Biochemist: The target is a DUF1797 family protein from Limosilactobacillus, with this sequence: MIREKGMSLAEQSELVKIVKRLEAMQDDRSRNRQSRTFTMFGVAVCDVTYLHDEGIFILVQLDNSERYRFDKLDLAAIEIYRCLYDFQESF

The starting design is a 79-residue minibinder: EKEIERELAKLTIPELARLARAYLDRAAVQFATLRRIKREKGVRSPAFQNLRPIIEAGLRMYTRTRKVLRRAQRAAAAQ

This is the structural model for those sequences.
């Protein structure tokens, strides 16, 4: 049986998607700067940039233009999750 | 959810900031552990599936606390 108890892949994949994308940004050294947009319901919620030379993530929350910097992937992931959850709860 | 936000609204801005930081610090530690489990055992492992909902609950508390804190800060700035 492959069905996982209690949670669909779509519900669980927000955390997994965030981590996988940030890890991919860190692993892709083809450019110093790697940028991704996180969307929900077809709407851009936040932009994330990784700067390889500095070893930092820059997060821009698009609804209020607030900017955050993190030197750890886990902190960036937590803040991205917050942005998406806040957006989802606004409905 | 609304009951939690009402209880949080009783706290002062410094208390909300301290609480949000405590939730953030806990989440960061747990998330590092979750990433290690993902790398070593995969997302299908019982260890991952058991820890993820605990972390998600903590992230929701961080988010709610942050929301109430920002609301209080905006209200204070408007006065």
């Amino acid at each position: 049986m492959i069905r996982e108890k209690g949670m669909s892949l779509a519900e669980q994949s927000e955390l997994v998607k965030i981590v996988k994308r940030l890890e991919a940004m860190q692993d892709d050294r083809s450019r110093n700067r790697q940028s991704r947009t996180f969307t929900m319901f077809g709407v851009a919620v936040c932009d994330v940039t990784y700067l390889h030379d500095e070893g930092i993530f820059i997060l821009v929350q698009l609804d209020n233009s607030e900017r955050y910097r993190f030197d750890k992937l886990d902190l960036a992931a937590i803040e991205i999750y917050r942005c998406l959850y806040d957006f989802q709860e606004s409905f | 959810e609304k009951e939690i936000e009402r209880e949080l609204a009783k706290l002062t801005i410094p208390e909300l900031a301290r609480l949000a930081r405590a939730y953030l610090d806990r989440a960061a530690v747990q998330f590092a552990t979750l990433r290690r489990i993902k790398r070593e055992k995969g997302v299908r492992s019982p260890a991952f599936q058991n820890l993820r909902p605990i972390i998600e609950a903590g992230l929701r508390m961080y988010t709610r606390t942050r929301k109430v804190l920002r609301r209080a800060q905006r209200a204070a700035a408007a006065q």

How does it sit on the target?

Structural biologist: It leans on its second and third helices. Binder L24, F31, L59 and Y62 cover a largely nonpolar patch that includes target L15, V19, I78 and Y81. Around it, binder R35, K38, R66 and R70 pair with acidic target side chains. Every structure and binding effect here is computed, not measured.

Biochemist: Take each variant against the incumbent, the best design so far. Binder R52, in helix 3, only grazes target M7 and V16. Does R52V weaken the interaction?

Structural biologist: No, the predicted interaction tightens greatly, and this variant becomes the incumbent. Valine nestles against target A10 and V16. Nearby, binder I55 now reaches target L15, and binder E56 hydrogen-bonds to target S13 and the L15 backbone, although binder R35 loses its salt bridge to target E23. A compact nonpolar side chain probably lets this stretch of helix settle closer.

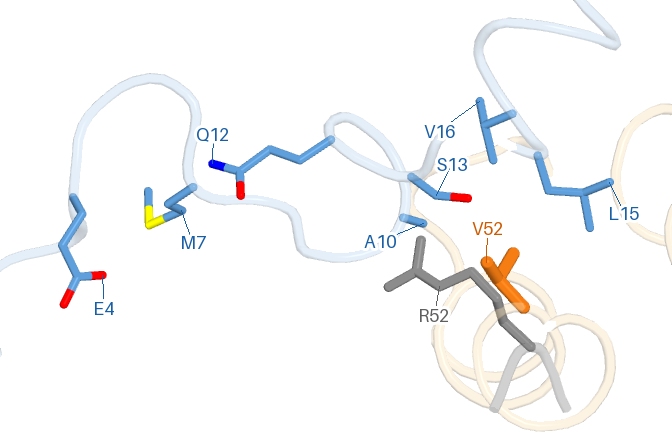
R52V, with the old side chain gray, the new one orange, and target residues including M7, A10 and V16 blue. Dashes in these pictures mark polar contacts in a single prediction; the text follows the consensus of the predictions, so the two can differ.

Biochemist: Binder A27, in helix 2, rests against target I78. How would you describe the impact of A27V?

Structural biologist: Negative, by the prediction, so alanine stays. Valine meets the same I78 and finds no new partner. Its extra bulk may fit poorly among its present neighbours, but the contacts don't show why.

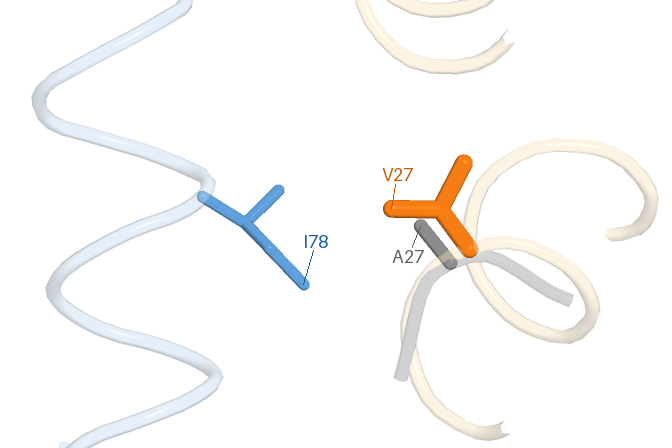
A27V beside target I78.

Biochemist: Binder F31, in helix 2, lies against target L15, V19, D74, A77 and I78. Can you tell me whether F31E improves affinity?

Structural biologist: No, predicted affinity drops, and the incumbent stands. The binder takes a different pose, with glutamate hydrogen-bonding to target S13, Y81 and the backbone of E14 and L15. A negative charge is probably unwelcome in the original greasy site beside target D74.

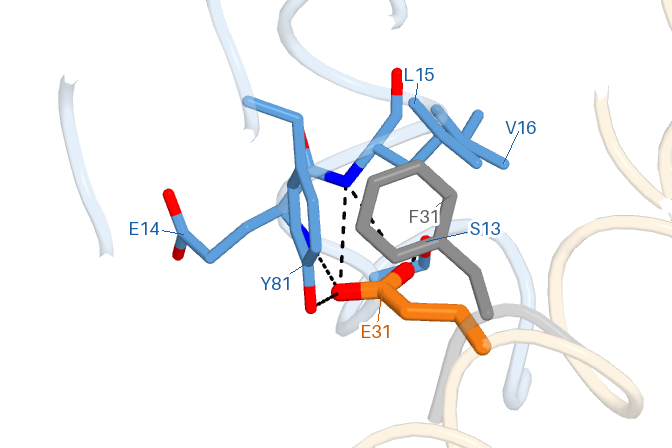
F31E, with the old binder laid onto the new pose, near target S13, E14, L15 and Y81.

Biochemist: Binder Y62, in helix 3, touches target I78 and R82 and hydrogen-bonds to E79. Can I order Y62Q without worrying about losing binding?

Structural biologist: No, binding is expected to drop sharply, so tyrosine stays. Glutamine merely brushes target R82, and a new hydrogen bond from binder R60 to target Y81 does not compensate. The ring seems to supply both a broad packing surface and the reach to place its hydroxyl.

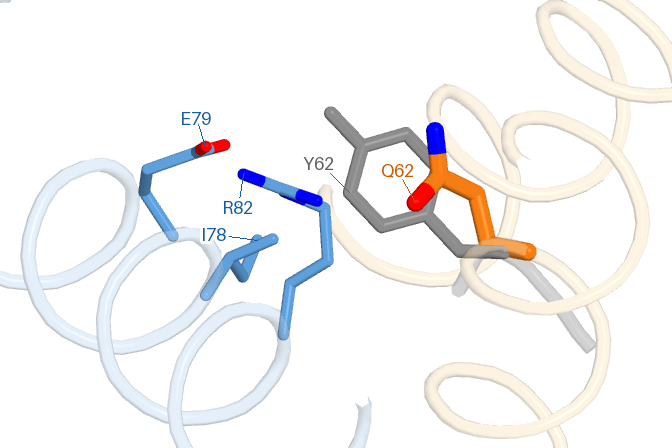
Y62Q among target I78, E79 and R82.

Biochemist: Binder R44, in the loop between helices 2 and 3, forms a salt bridge with target E11. Classify binding after R44E as increased, decreased or unchanged.

Structural biologist: Essentially unchanged in the model, and the mutation is not kept. Glutamate puts a like charge near target E11, while binder R64 gains packing with target Y85 and binder A27 leaves target I78. Tolerating a charge reversal suggests that this bridge contributes little.

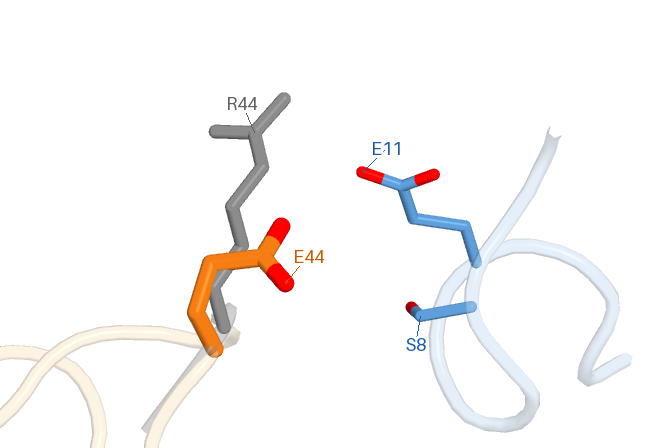
R44E near target S8 and E11.

Biochemist: Return to binder F31, on the patch around target L15 and I78. Does the F31D variant bind more tightly than the incumbent?

Structural biologist: No, it is predicted to bind less tightly and is set aside. The pose changes again, with aspartate hydrogen-bonding to target S13, Y81 and the backbone of E14 and L15. Both acids behave alike, which points to charge more than length.

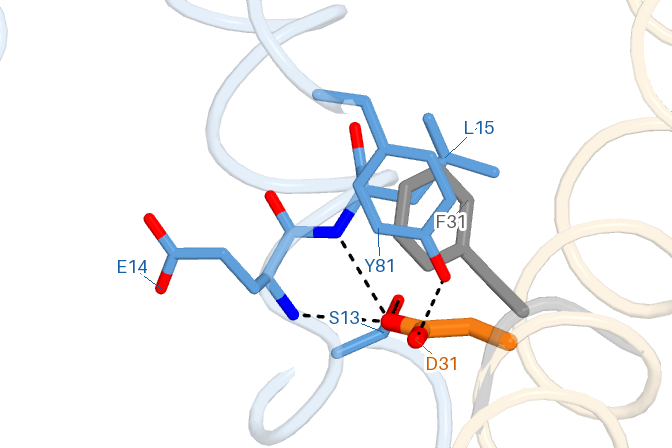
F31D, with the old binder superimposed on the new pose, near target S13, E14, L15 and Y81.

Biochemist: Does R44Y, replacing the loop arginine that pairs with target E11, weaken the interaction?

Structural biologist: No, the modelled interaction is essentially unaffected, and the incumbent remains. Tyrosine lies against target E11 and hydrogen-bonds to it, while binder A27 loses touch with target I78. Basic, acidic and aromatic residues fare similarly here, perhaps because a loop can adjust.

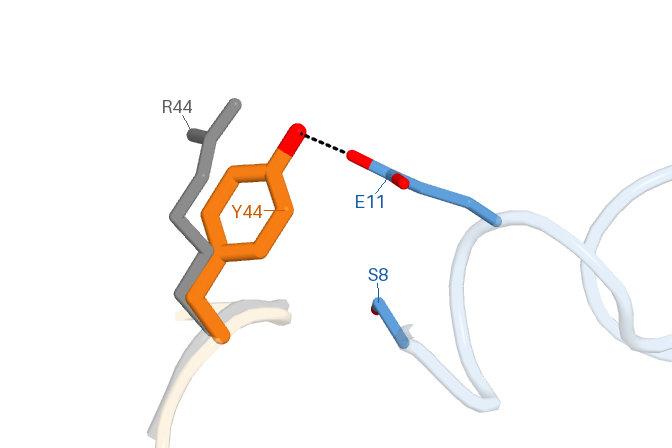
R44Y beside target S8 and E11.

Biochemist: Binder T63, in helix 3, contacts target R82, Y85 and D86. What is the impact of T63L?

Structural biologist: Most likely negative, the prediction says, so threonine stays. Leucine trades target D86 for Y81. Binder R35 regains its bridge to target E23, but binder E56 loses its contacts with target Y81 and the L15 backbone, and binder A27 leaves target I78. The larger side chain may disturb the fit further along the helix.

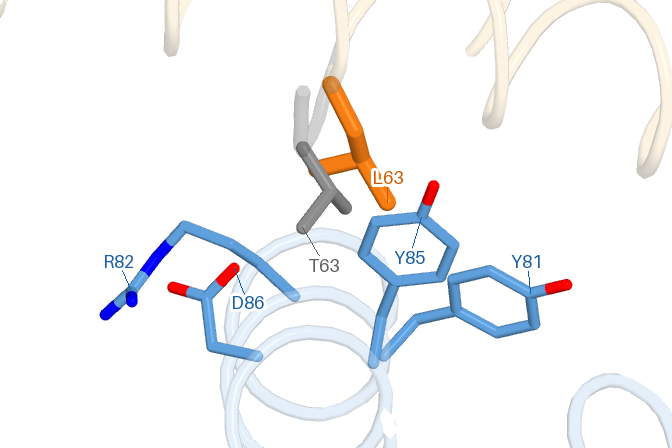
T63L among target Y81, R82, Y85 and D86.

Biochemist: Binder K38, in helix 2, makes a salt bridge with target E23. Does K38G improve affinity?

Structural biologist: No, computed affinity drops, and lysine is retained. Glycine makes no lasting contact, and binder A27 slips off target I78. The cost could come from the missing bridge, from glycine's tendency to loosen a helix, or both.

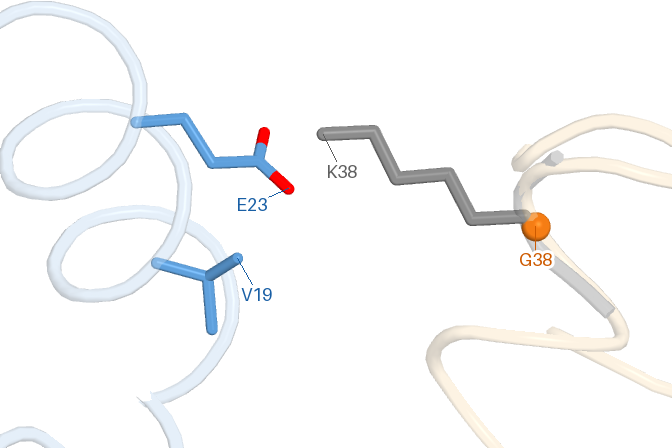
K38G near target V19 and E23.

Biochemist: Binder E56, in helix 3, hydrogen-bonds to target S13 and the L15 backbone, and leans on L15 and Y81. Can I order E56H without risking binding?

Structural biologist: No, predicted binding falls steeply, so glutamate stays. Histidine touches and hydrogen-bonds to target Y81, but the original hydrogen bonds vanish. Binder V52, L59 and T63 also lose target V16, L15 and D86, respectively. A carboxylate is well suited to accepting bonds from a hydroxyl and a backbone amide, and it probably anchors this helix.

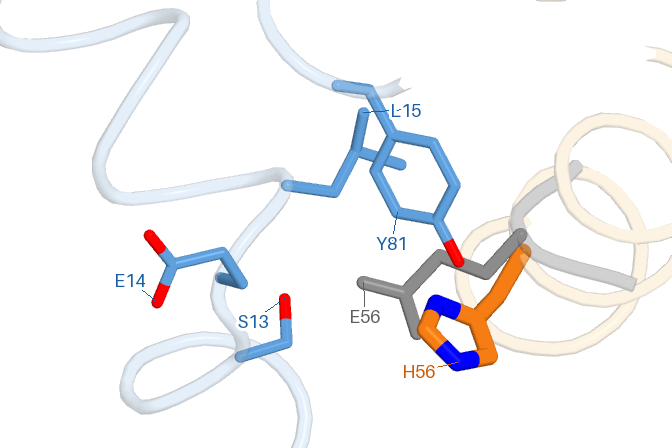
E56H with target S13, E14, L15 and Y81.

Biochemist: Binder V43, in the loop, hardly reaches target E11. Is binding increased, decreased or unchanged with V43A?

Structural biologist: About unchanged, as computed, so the incumbent holds. Alanine has no persistent target contact, and elsewhere binder R60 gains a hydrogen bond to target Y81. Valine apparently offers little to lose.

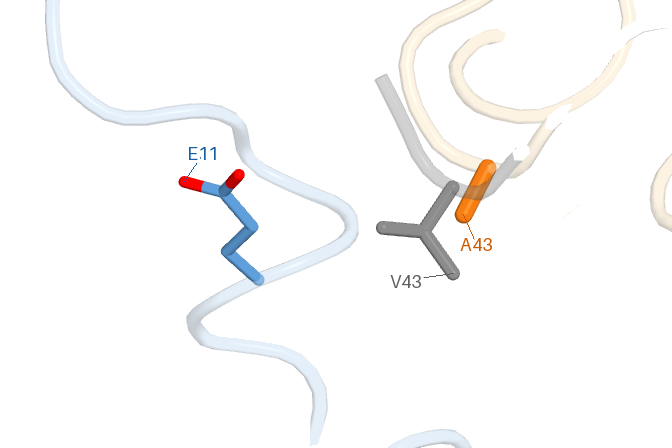
V43A near target E11.

Biochemist: Binder F31 still contacts target L15, V19, D74, A77 and I78. Does the F31I variant bind more tightly than the incumbent?

Structural biologist: Yes, it is predicted to bind more tightly, and the incumbent now carries F31I with R52V. Isoleucine keeps target L15, D74 and I78. Binder R35 gains target V19 and recovers its bridge to E23, while binder T63 loses target D86. Unlike the acids, isoleucine keeps the site nonpolar, and being smaller than phenylalanine may let its neighbours fit better.

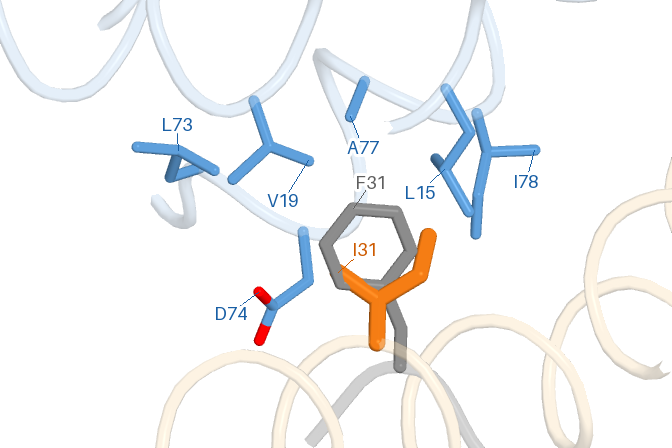
F31I among target L15, V19, D74 and I78.

Biochemist: Binder R66, in helix 3, bridges to target E79, hydrogen-bonds to Y68 and lies against the similarly charged R82. Does R66H weaken the interaction?

Structural biologist: No, the predicted interaction is much the same, and arginine stays. Histidine retains only the packing with target R82, while binder Y62 gains packing with target E79. Relief from charge repulsion may offset the lost polar bonds.

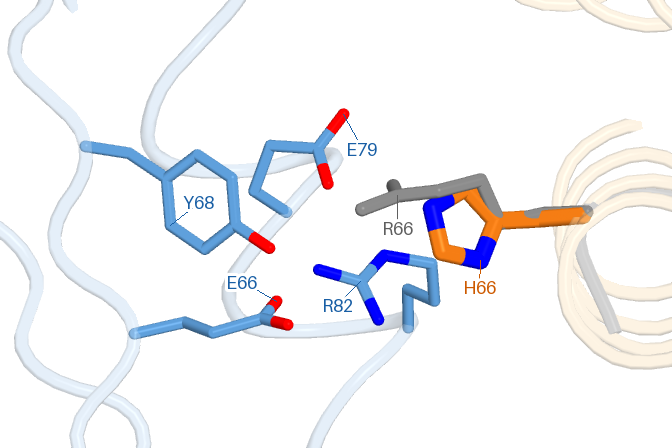
R66H with target Y68, E79 and R82.

Biochemist: And how would you describe the impact of R66Y, at that same site beside target Y68, E79 and R82?

Structural biologist: Negligible in the model, so it is not carried forward. Tyrosine hydrogen-bonds to target Y68 and rests on R82, and binder Y62 and T63 add packing with target E79 and D86, respectively. Again the salt bridge looks dispensable.

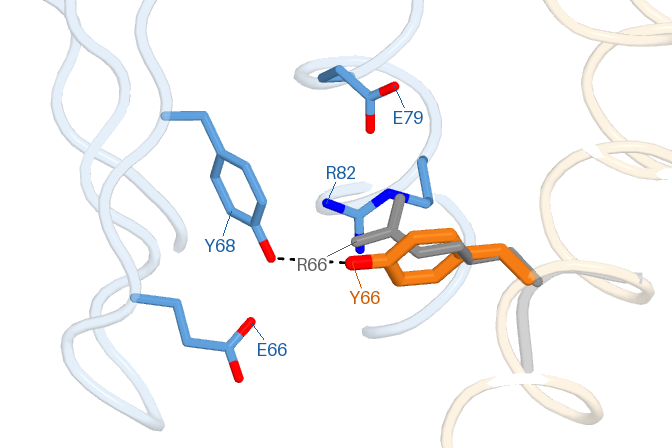
R66Y beside target Y68, E79 and R82.

Biochemist: In this incumbent, binder V43 in the loop sits against target E11. Tell me whether V43N improves affinity.

Structural biologist: No, predicted affinity is steady, and valine remains. Asparagine finds no stable partner, though binder E56 adds a hydrogen bond to the backbone of target E14 and binder Y62 presses on target E79. As with alanine, this position seems to matter little.

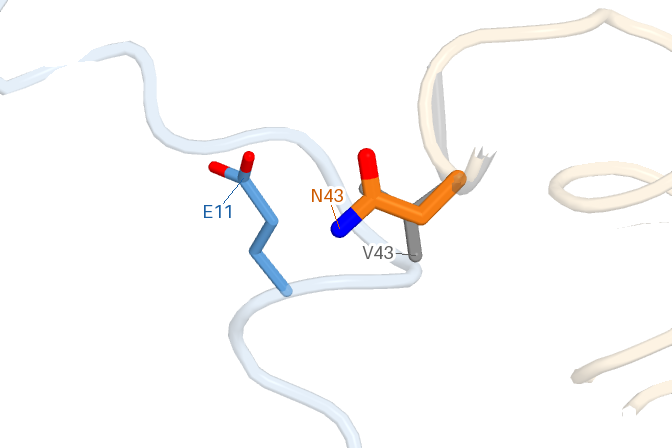
V43N near target E11.

Biochemist: Binder R60, in helix 3, lies along target Y85. Can I order R60V without worrying about binding?

Structural biologist: Yes, binding is expected to hold steady, though the incumbent is not replaced. Valine also touches target Y85, suggesting that the contact needs some hydrocarbon surface and no charge.

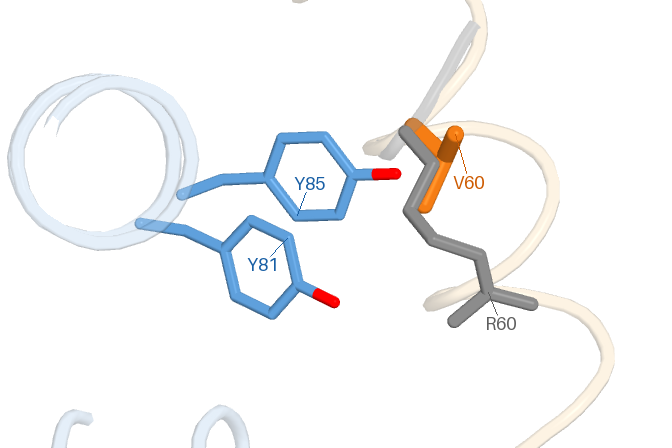
R60V with target Y81 and Y85.

Biochemist: Binder R70, further along helix 3, forms a salt bridge with target E66. How do you classify the effect of R70N?

Structural biologist: Predicted binding is about unchanged, so arginine stays. Asparagine has no regular target contact. Binder R66 loses its hydrogen bond to target Y68, and binder T63 regains target D86. Water probably competes well for a charge pair at the rim.

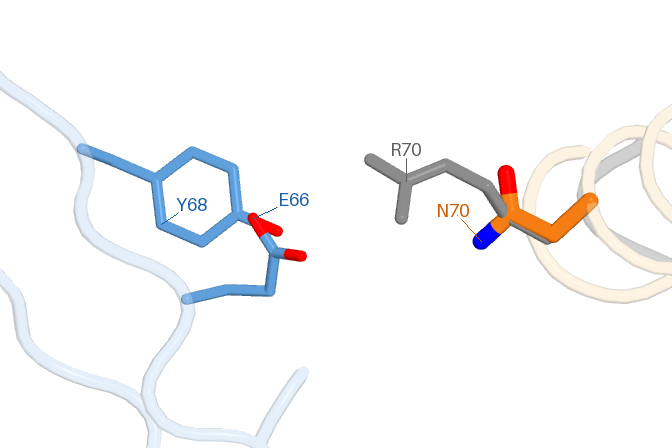
R70N near target E66 and Y68.

Biochemist: Binder R35, in helix 2, bridges to target E23 and D74 and touches V19 and L73. Does the R35Q variant bind more tightly than the incumbent?

Structural biologist: No, about as tightly in the prediction, and it is not adopted. Glutamine makes just a hydrogen bond to target E23. The contacts don't explain why giving up so much costs so little.

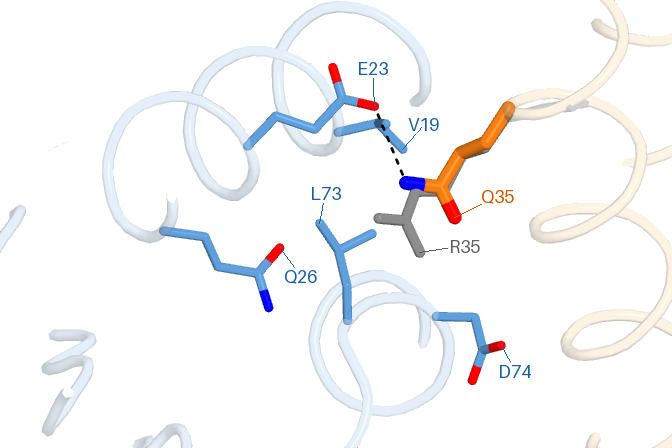
R35Q among target V19, E23, L73 and D74.

Biochemist: Binder A27 still rests on target I78, now with binder I31 a helical turn away. Does A27V weaken the interaction here?

Structural biologist: No, this time the computed interaction is essentially unaffected, and alanine stays. Valine touches target I78, binder L24 gains target L75, and binder E56 loses target Y81. Isoleucine at binder position 31 may leave room for valine that phenylalanine does not.

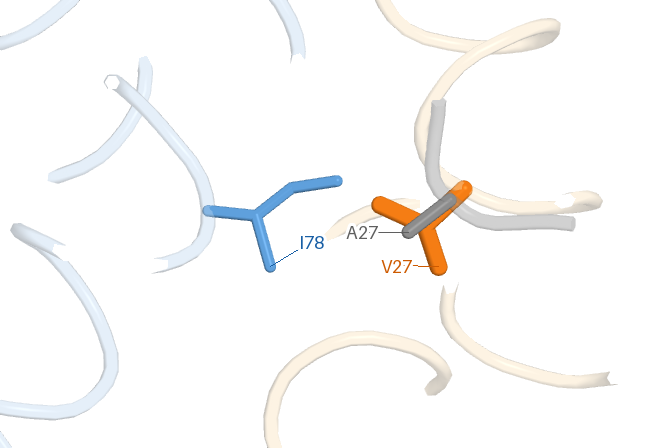
A27V next to target I78.

Biochemist: Which design is best overall?

Structural biologist: The one with R52V and F31I, which is predicted to bind far better than the start, with a confidently modelled interface: EKEIERELAKLTIPELARLARAYLDRAAVQIATLRRIKREKGVRSPAFQNLVPIIEAGLRMYTRTRKVLRRAQRAAAAQ

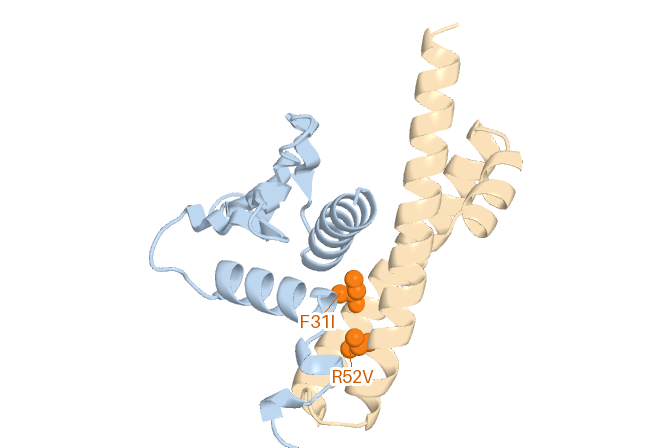
The whole final complex, with the target pale blue, the binder pale orange, and the side chains changed by R52V and F31I as orange spheres.

Biochemist: So what does this target want from a binder?

Structural biologist: The predictions favor compact nonpolar side chains at binder position 52, against target A10 and V16, and at binder position 31, against target L15 and I78. They strongly favor keeping binder E56, for target S13 and the L15 backbone, and binder Y62, for target I78, E79 and R82. Binder positions 35, 43, 44, 60, 66 and 70 tolerate the single mutations tried, so many of the salt bridges look individually optional.

On the binder, the predictions argue against acids at 31, glycine in place of K38, leucine in place of T63, and especially histidine at 56 or glutamine at 62. Valine at 27 is neutral at best, depending on the residue at 31.